Designing a minibinder for a MerR family transcriptional regulator

The target, a MerR family regulator from Bacillaceae: MDEIKRNEALFPISVVKEITNLTARQIRYYEEQGLINPGRNKGNHRVYSLNDIARCLEIKRYIDQGLNIAGIKAVYDSKVQEKNIIPNHMEKLKIDLSDLELRELLVKVKKKIYGS

The starting minibinder, 77 residues long: SDGDTPADRELGRRAKPAYEEAAPILMARYEEKLAEADKRYGLSDKQKKELRKDGRKQAPDMATEIVLQVIAENLNQ

Co-folded model of the target and the binder:
Amino acid sequence: MDEIKRNEALFPISVVKEITNLTARQIRYYEEQGLINPGRNKGNHRVYSLNDIARCLEIKRYIDQGLNIAGIKAVYDSKVQEKNIIPNHMEKLKIDLSDLELRELLVKVKKKIYGS
Amino acid sequence: SDGDTPADRELGRRAKPAYEEAAPILMARYEEKLAEADKRYGLSDKQKKELRKDGRKQAPDMATEIVLQVIAENLNQ
């Protein structure tokens, strides 16, 4: 399975709303603030990339941490590094699926969305 | 309307439960790796709490990517 280009504008606002649990007003506000940059389809409706949606989730996490929009903008403008509290000699933990595990999860997801 | 079609809205309605199914599976996988790291390195409660915080970031992000990849494949048919 080929991976989609992360900056390709593909996804309608309804998908963004449901995955992020944000309102359309919140999503458009993030665009107004320069935090995401969606594309437009033939009907001049906004379409979002994977990176736009990932940014929405990240913004939501910063708000949950107590940052306001100005603080979030400062994070992105200055590229402030987040300090990790892990042992110096230990690698970061990452979710890593085998090819079989990924295939099984993709089948579950496809069935949930499309019924097959 | 929000400027999207009825088909777009149905897709959103279907994507949400797919995401909700995938995210806990991925978080459970992260918890397995955390438990192994704890056994190997003897993590403090504070270290485990911070690593779980990172897992609660990774699992939703990965679930999102998986759901979006499935949708993108179907759009290209």
């Amino acid at each position: 399975m080929d991976e989609i280009k992360r900056n390709e504008a593909l996804f309608p606002i309804s998908v963004v709303k449901e995955i992020t649990n944000l309102t359309a007003r919140q999503i458009r506000y993030y665009e107004e603030q320069g935090l995401i940059n969606p594309g437009r389809n033939k009907g001049n409706h906004r379409v979002y990339s994977l990176n736009d949606i990932a940014r929405c989730l990240e913004i939501k996490r910063y708000i949950d941490q107590g940052l306001n929009i100005a603080g979030i903008k400062a994070v992105y403008d200055s590229k402030v590094q987040e300090k990790n509290i892990i042992p110096n000699h230990m690698e970061k933990l990452k979710i890593d699926l085998s090819d079989l595990e990924l295939r099984e999860l993709l089948v579950k997801v496809k069935k949930k969305i499309y019924g097959s | 309307s929000d400027g999207d079609t009825p088909a777009d809205r149905e897709l959103g309605r279907r994507a949400k439960p797919a995401y909700e199914e995938a995210a806990p599976i991925l978080m459970a996988r992260y918890e397995e790796k955390l438990a192994e790291a704890d056994k190997r390195y003897g993590l403090s409660d504070k270290q485990k709490k911070e690593l779980r915080k990172d897992g609660r970031k990774q699992a939703p992000d990965m679930a999102t990517e998986i759901v979006l990849q499935v949708i993108a494949e179907n759009l290209n048919q």

The binder's two helices met a largely hydrophobic site on the target, including Phe11, Val15 and Ile19, a helical patch at Leu50, Ile53 and Leu57, a loop carrying Met90, Leu93 and Ile95, and a helix bearing Leu105, Val109 and Ile113. Charged target residues such as Arg6, Glu18 and Arg61 also lined the site. All structures and binding outcomes here came from computer prediction, and none was measured.

1. Our calculations indicated that asparagine in place of Gly12, in the binder's first helix, strongly disfavored complex formation. Glycine had grazed the target's Ser14, Val15 and Glu18, and the mutant could not be placed reliably. There was probably little room for a side chain. The starting design remained the running best.

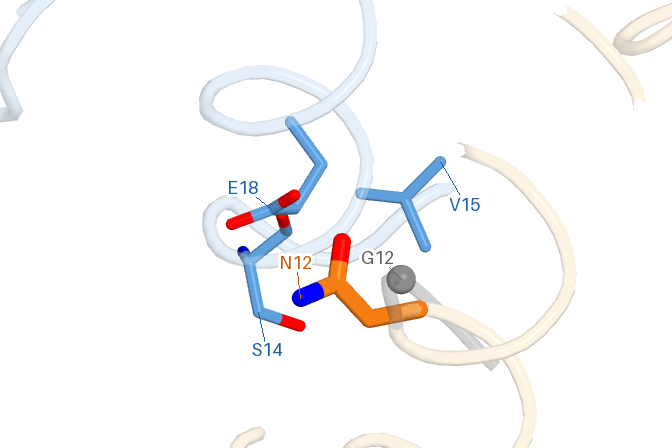
Asparagine (orange) in place of Gly12 (gray), with target Ser14, Val15 and Glu18 (blue). Throughout, dashed lines are the polar contacts of just the one model drawn; the discussion ignores those that don't recur across predictions.

2. Arginine in place of Gln69, in the second helix, was expected to improve binding. Glutamine had rested against target Met1, whereas arginine only brushed target Asp2 and Ile4. Attraction to the target's acidic N-terminal stretch may have helped, though such light contacts explained little. This mutant became the running best.

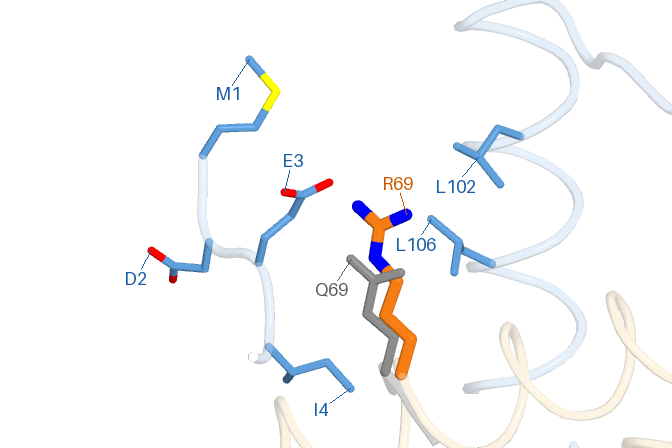
Arginine in place of Gln69, with target Met1, Asp2, Glu3, Ile4, Leu102 and Leu106.

3. The mutant with glutamate in place of Pro60 behaved as an improved binder in the calculations. Proline had made no lasting contact, while glutamate formed a salt bridge to target Arg61, already a partner of the binder's Asp61. Removing a proline may also have steadied the second helix. The replacement was carried forward.

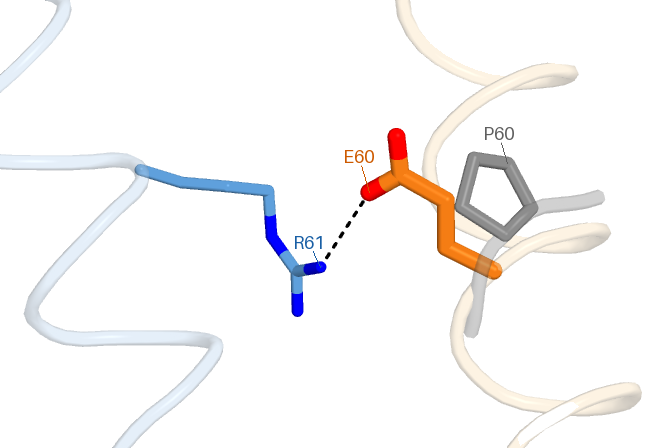
Glutamate in place of Pro60, with target Arg61.

4. Methionine in place of Ala37, lysine in place of Leu43 and leucine in place of Glu65 together disfavored complex formation, our calculations indicated. On the target, methionine kept alanine's contact with Leu93 but lost Met90, lysine let go of Pro87, and leucine gave up the salt bridge to Arg6. Any of these losses could have mattered, and the running best stood.

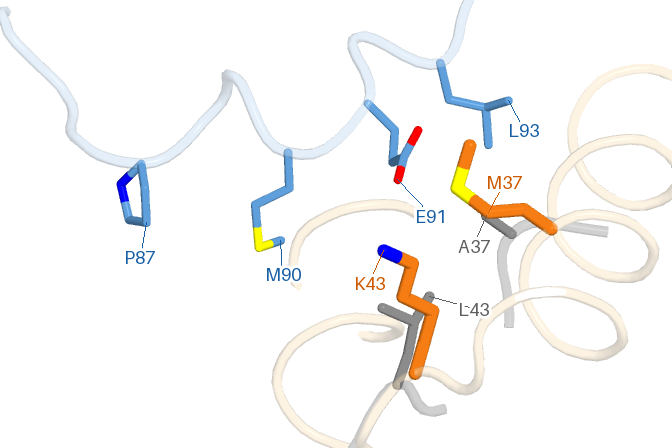
Methionine and lysine in place of Ala37 and Leu43, with target Pro87, Met90, Glu91 and Leu93.

5. Isoleucine in place of Arg14, tryptophan in place of Glu60 and glutamine in place of Glu73 were expected to weaken binding greatly. Position 14 still met target Ile113, and position 73 stayed peripheral. Tryptophan lay against target Leu57, sacrificing the salt bridge to target Arg61. That was a plausible cost, though it was not isolated. The set was dropped.

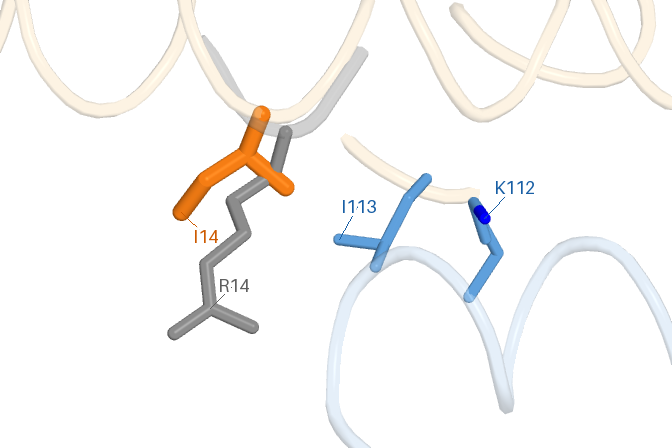
Isoleucine in place of Arg14, with target Lys112 and Ile113.

6. With serine in place of Asp2, phenylalanine in place of Leu51 and tryptophan in place of Asp61, the modelled mutant behaved as a compromised binder. Phenylalanine kept leucine's partners, target Ile86, Met90 and Leu93. Removing the aspartates broke salt bridges to target Arg28 and Arg61, which seemed the likelier cause. None was kept.

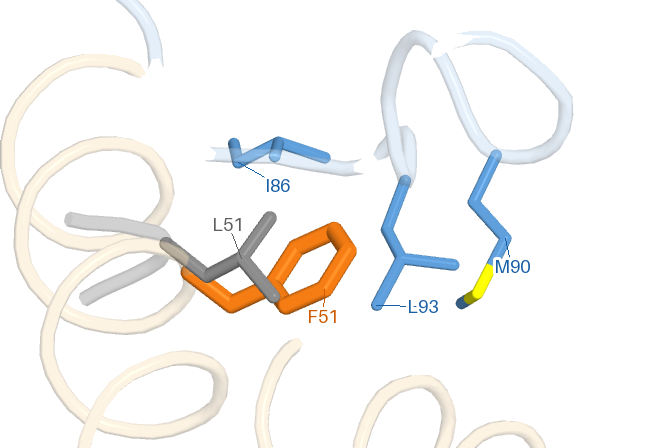
Phenylalanine in place of Leu51, with target Ile86, Met90 and Leu93.

7. Our calculations indicated that histidine in place of Gly12, tryptophan in place of Ile66 and leucine in place of Val70 strongly disfavored the complex. The binder's Ile66 and Val70 had nestled against the target helix around Val109, but the mutant found no trustworthy arrangement and was discarded. Every replacement added bulk, suggesting crowding, possibly at position 12 again.

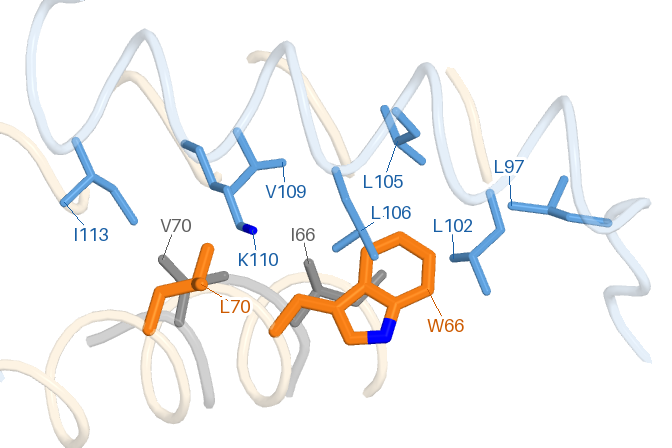
Leucine and tryptophan in place of Val70 and Ile66, with target residues including Leu105, Val109, Lys110 and Ile113.

8. Proline in place of Asp4, arginine in place of Lys16 and alanine in place of Ile66 were expected to weaken binding. Proline lost a hydrogen bond to target Ser14, arginine preserved the contacts with target Glu18, and alanine scarcely reached target Leu105 and Val109. The missing bond or the thinner packing could have been responsible. The running best was unchanged.

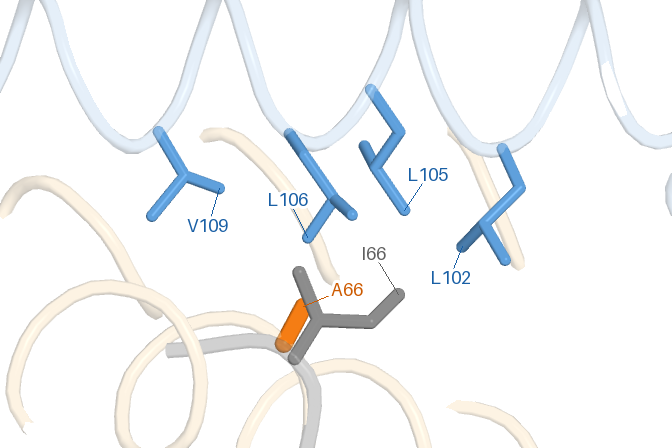
Alanine in place of Ile66, with target Leu102, Leu105, Leu106 and Val109.

9. The mutant with valine in place of Thr64 was predicted to bind much like the running best. Both similarly shaped side chains sat against target Ile19 and Leu57, so exchanging a hydroxyl for a methyl group apparently mattered little. Threonine stayed.

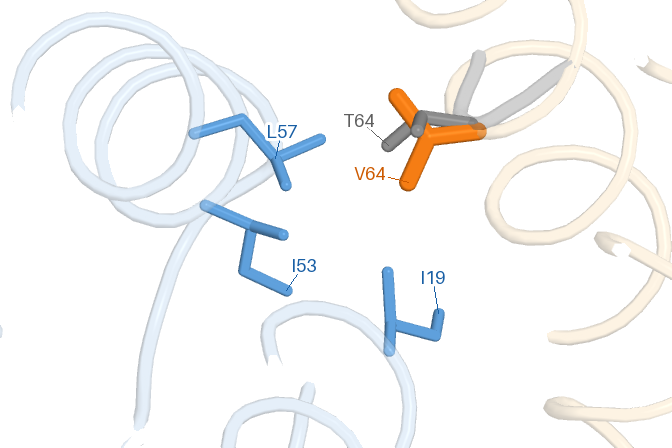
Valine in place of Thr64, with target Ile19, Ile53 and Leu57.

10. By our calculations, aspartate in place of Arg69 disfavored complex formation. In the running best, arginine leaned on target Leu50, close to the like charge of target Arg6. Aspartate touched target Met1 and hydrogen-bonded to the backbone of target Ile4. These contacts did not explain the decline, although repulsion from the target's Asp2 and Glu3 would fit both replacements tried here. Arginine was retained.

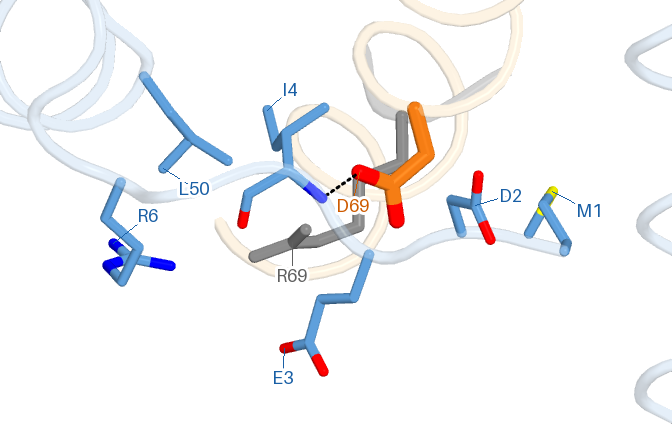
Aspartate in place of Arg69, with target Met1, Asp2, Glu3, Ile4, Arg6 and Leu50.

11. Arginine in place of Lys16, glutamate in place of Gln47 and isoleucine in place of Lys57 were expected to improve binding. Arginine hydrogen-bonded to the target backbone at Ile19 as well as Glu18, while glutamate lost a backbone bond to target Ile85. Isoleucine still lay against target Arg61, perhaps relieving repulsion by removing lysine's charge. No replacement could take sole credit, and Arg16 had also appeared in the unsuccessful eighth mutant. All three entered the running best.

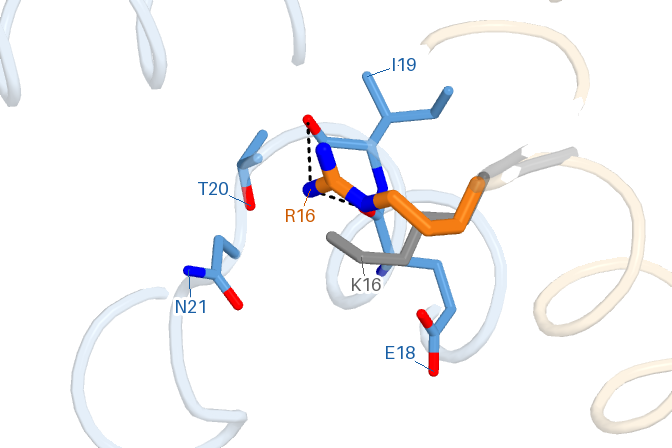
Arginine in place of Lys16, with target Glu18, Ile19, Thr20 and Asn21.

12. With leucine in place of Ile66, the modelled binder behaved as an equivalent of the running best. Leucine kept target Leu105 and traded target Val109 for Leu106, suggesting that either medium-sized hydrophobic side chain could fill this space. Isoleucine remained.

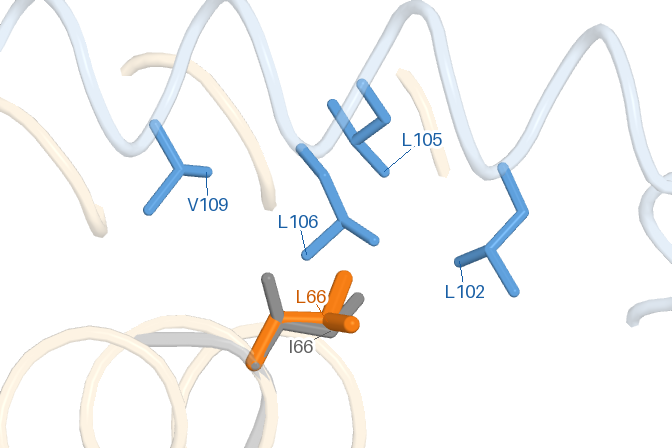
Leucine in place of Ile66, with target Leu102, Leu105, Leu106 and Val109.

13. Our calculations indicated that aspartate in place of Glu21, in the first helix, was neutral toward complex formation. Glutamate had lain along target Lys108 and Lys112. The shorter aspartate lost the former but made a salt bridge with the latter, perhaps an even trade. It was not adopted.

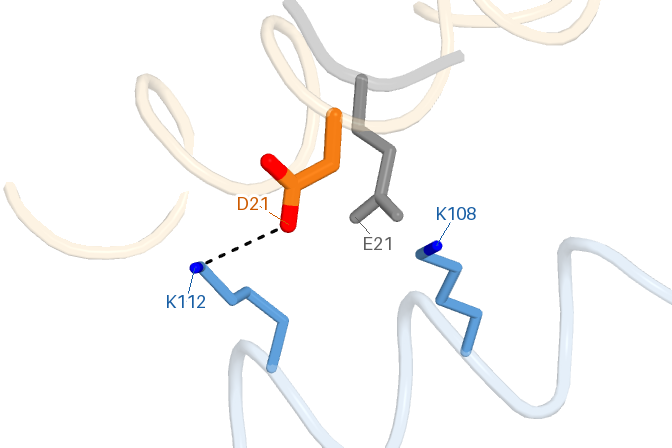
Aspartate in place of Glu21, with target Lys108 and Lys112.

14. Proline in place of Arg9, serine in place of Ala18 and glutamate in place of Leu68 were expected to weaken binding severely. The original residues had respectively skimmed target Ser14, met target Ile113 and filled the target patch of Phe11, Leu50 and Ile53. No dependable complex emerged for the mutant, which was set aside. A charge in that oily patch and a proline in the first helix were both plausible causes.

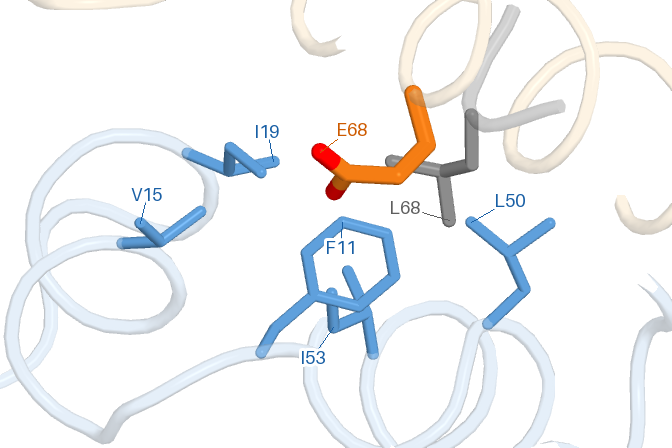
Glutamate in place of Leu68, with target Phe11, Val15, Ile19, Leu50 and Ile53.

15. The mutant with lysine in place of Tyr41 behaved as a badly compromised binder in the prediction. The tyrosine, in the first helix, had pressed against target His89 and Met90. Lysine found no stable partner, and the binder took a different pose, suggesting that the ring helped anchor this target loop. Tyrosine was kept.

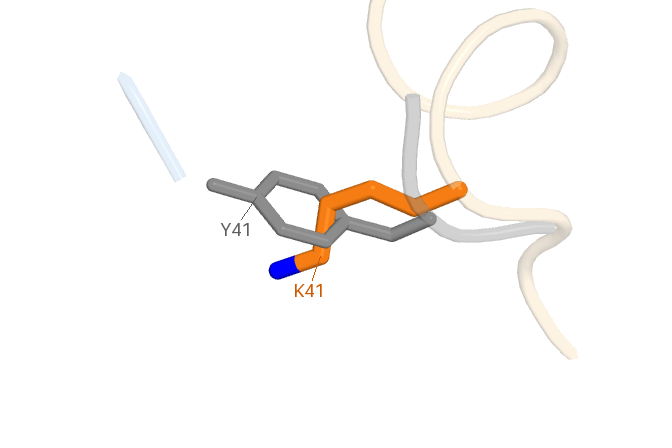
Lysine in place of Tyr41, with the old binder overlaid on the new pose and no target residue near enough to draw.

16. Methionine in place of Tyr19 was neutral toward complex formation in our calculations. It settled against target Ile19, which tyrosine had only grazed. Meanwhile the binder's Leu68 gained contact with that residue and its Thr64 lost contact, so packing seemed merely redistributed. The running best stood.

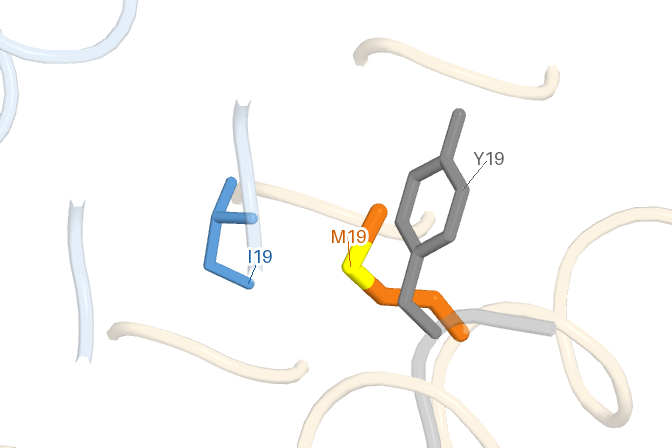
Methionine in place of Tyr19, with target Ile19.

17. Phenylalanine in place of Leu51, this time alone, was expected to leave binding as it was. The ring kept target Leu93 and added target Pro87 and Met90 without evident benefit, so leucine stayed. This pointed further toward the lost aspartates as the sixth mutant's problem, although the binder had changed since then.

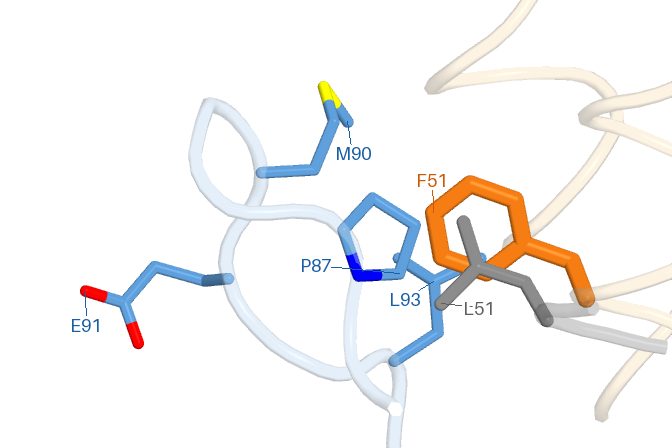
Phenylalanine in place of Leu51, with target Pro87, Met90, Glu91 and Leu93.

18. The mutant with tyrosine in place of Asp8 behaved as a poorer binder when modelled. Aspartate had sat against target Pro12, whereas tyrosine reached target Leu10 and Phe11. The binder's Asp2 also lost its salt bridges to target Lys17 and Arg28, so the ring may have displaced the binder's N-terminal loop. It was not carried forward.

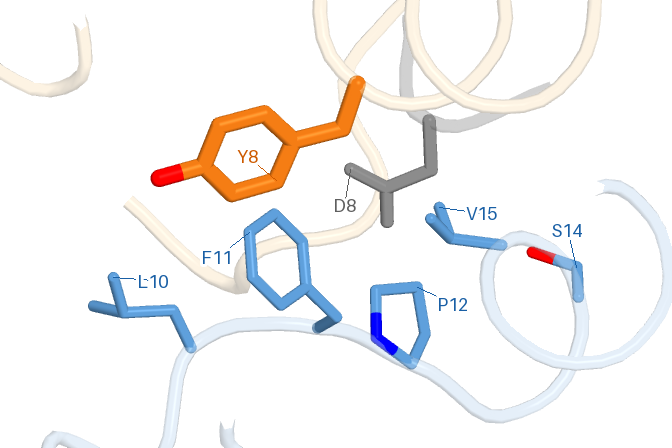
Tyrosine in place of Asp8, with target Leu10, Phe11, Pro12, Ser14 and Val15.

19. Our calculations indicated that arginine in place of Glu65 neither favored nor disfavored the complex. Glutamate had paired with target Arg6, while arginine paired with target Asp2 and touched target Leu50. Having partners of either charge nearby probably made the reversal tolerable. Glutamate stayed.

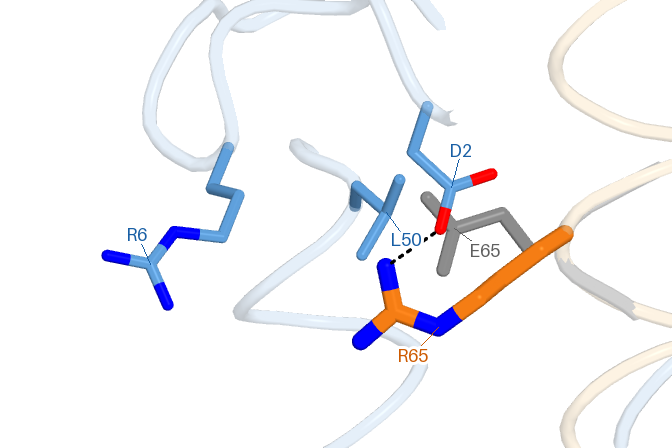
Arginine in place of Glu65, with target Asp2, Arg6 and Leu50.

The overall best was the eleventh mutant, which differed from the start by carrying Arg16, Glu47, Ile57, Glu60 and Arg69. It was predicted to bind far better than the starting design, with a confidently modelled interface.

Its sequence: SDGDTPADRELGRRARPAYEEAAPILMARYEEKLAEADKRYGLSDKEKKELRKDGRIQAEDMATEIVLRVIAENLNQ

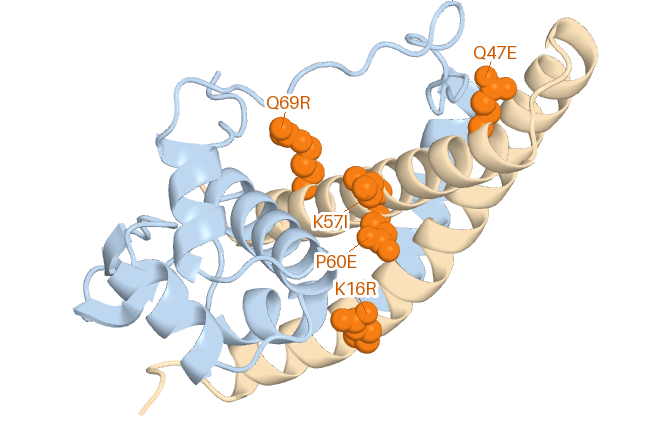
The final complex, with the target in pale blue, the binder in pale orange and side chains that differ from the start as orange spheres.

The predictions favored a broad hydrophobic interface with side chains of fitting size. The binder's Leu68 and Ile71 covered the region around target Phe11, its Ile66 and Val70 met the helix around target Val109, and its Leu26, Tyr30 and Tyr41 held the target loop from His89 to Leu97. Leucine served about as well at binder position 66, as did valine at 64 and phenylalanine at 51, but extra contact alone brought no predicted gain.

Around that core, the predictions favored acids at binder positions 60 and 61 facing target Arg61, and at position 2 facing target Lys17 and Arg28. Arginine was the preferred residue among those tried at binder position 69, while position 65 accepted either charge. The binder's Arg16, bonded to the target backbone, and its uncharged Ile57 were favored only as a group with Glu47.

Among single replacements in the binder, the predictions argued against asparagine for the tiny Gly12, lysine for the aromatic Tyr41, tyrosine for Asp8 and aspartate for Arg69. With less certainty, because other replacements came along, they also argued against a charge at position 68, a very small or very large side chain at 66, and tryptophan in place of either acid facing target Arg61.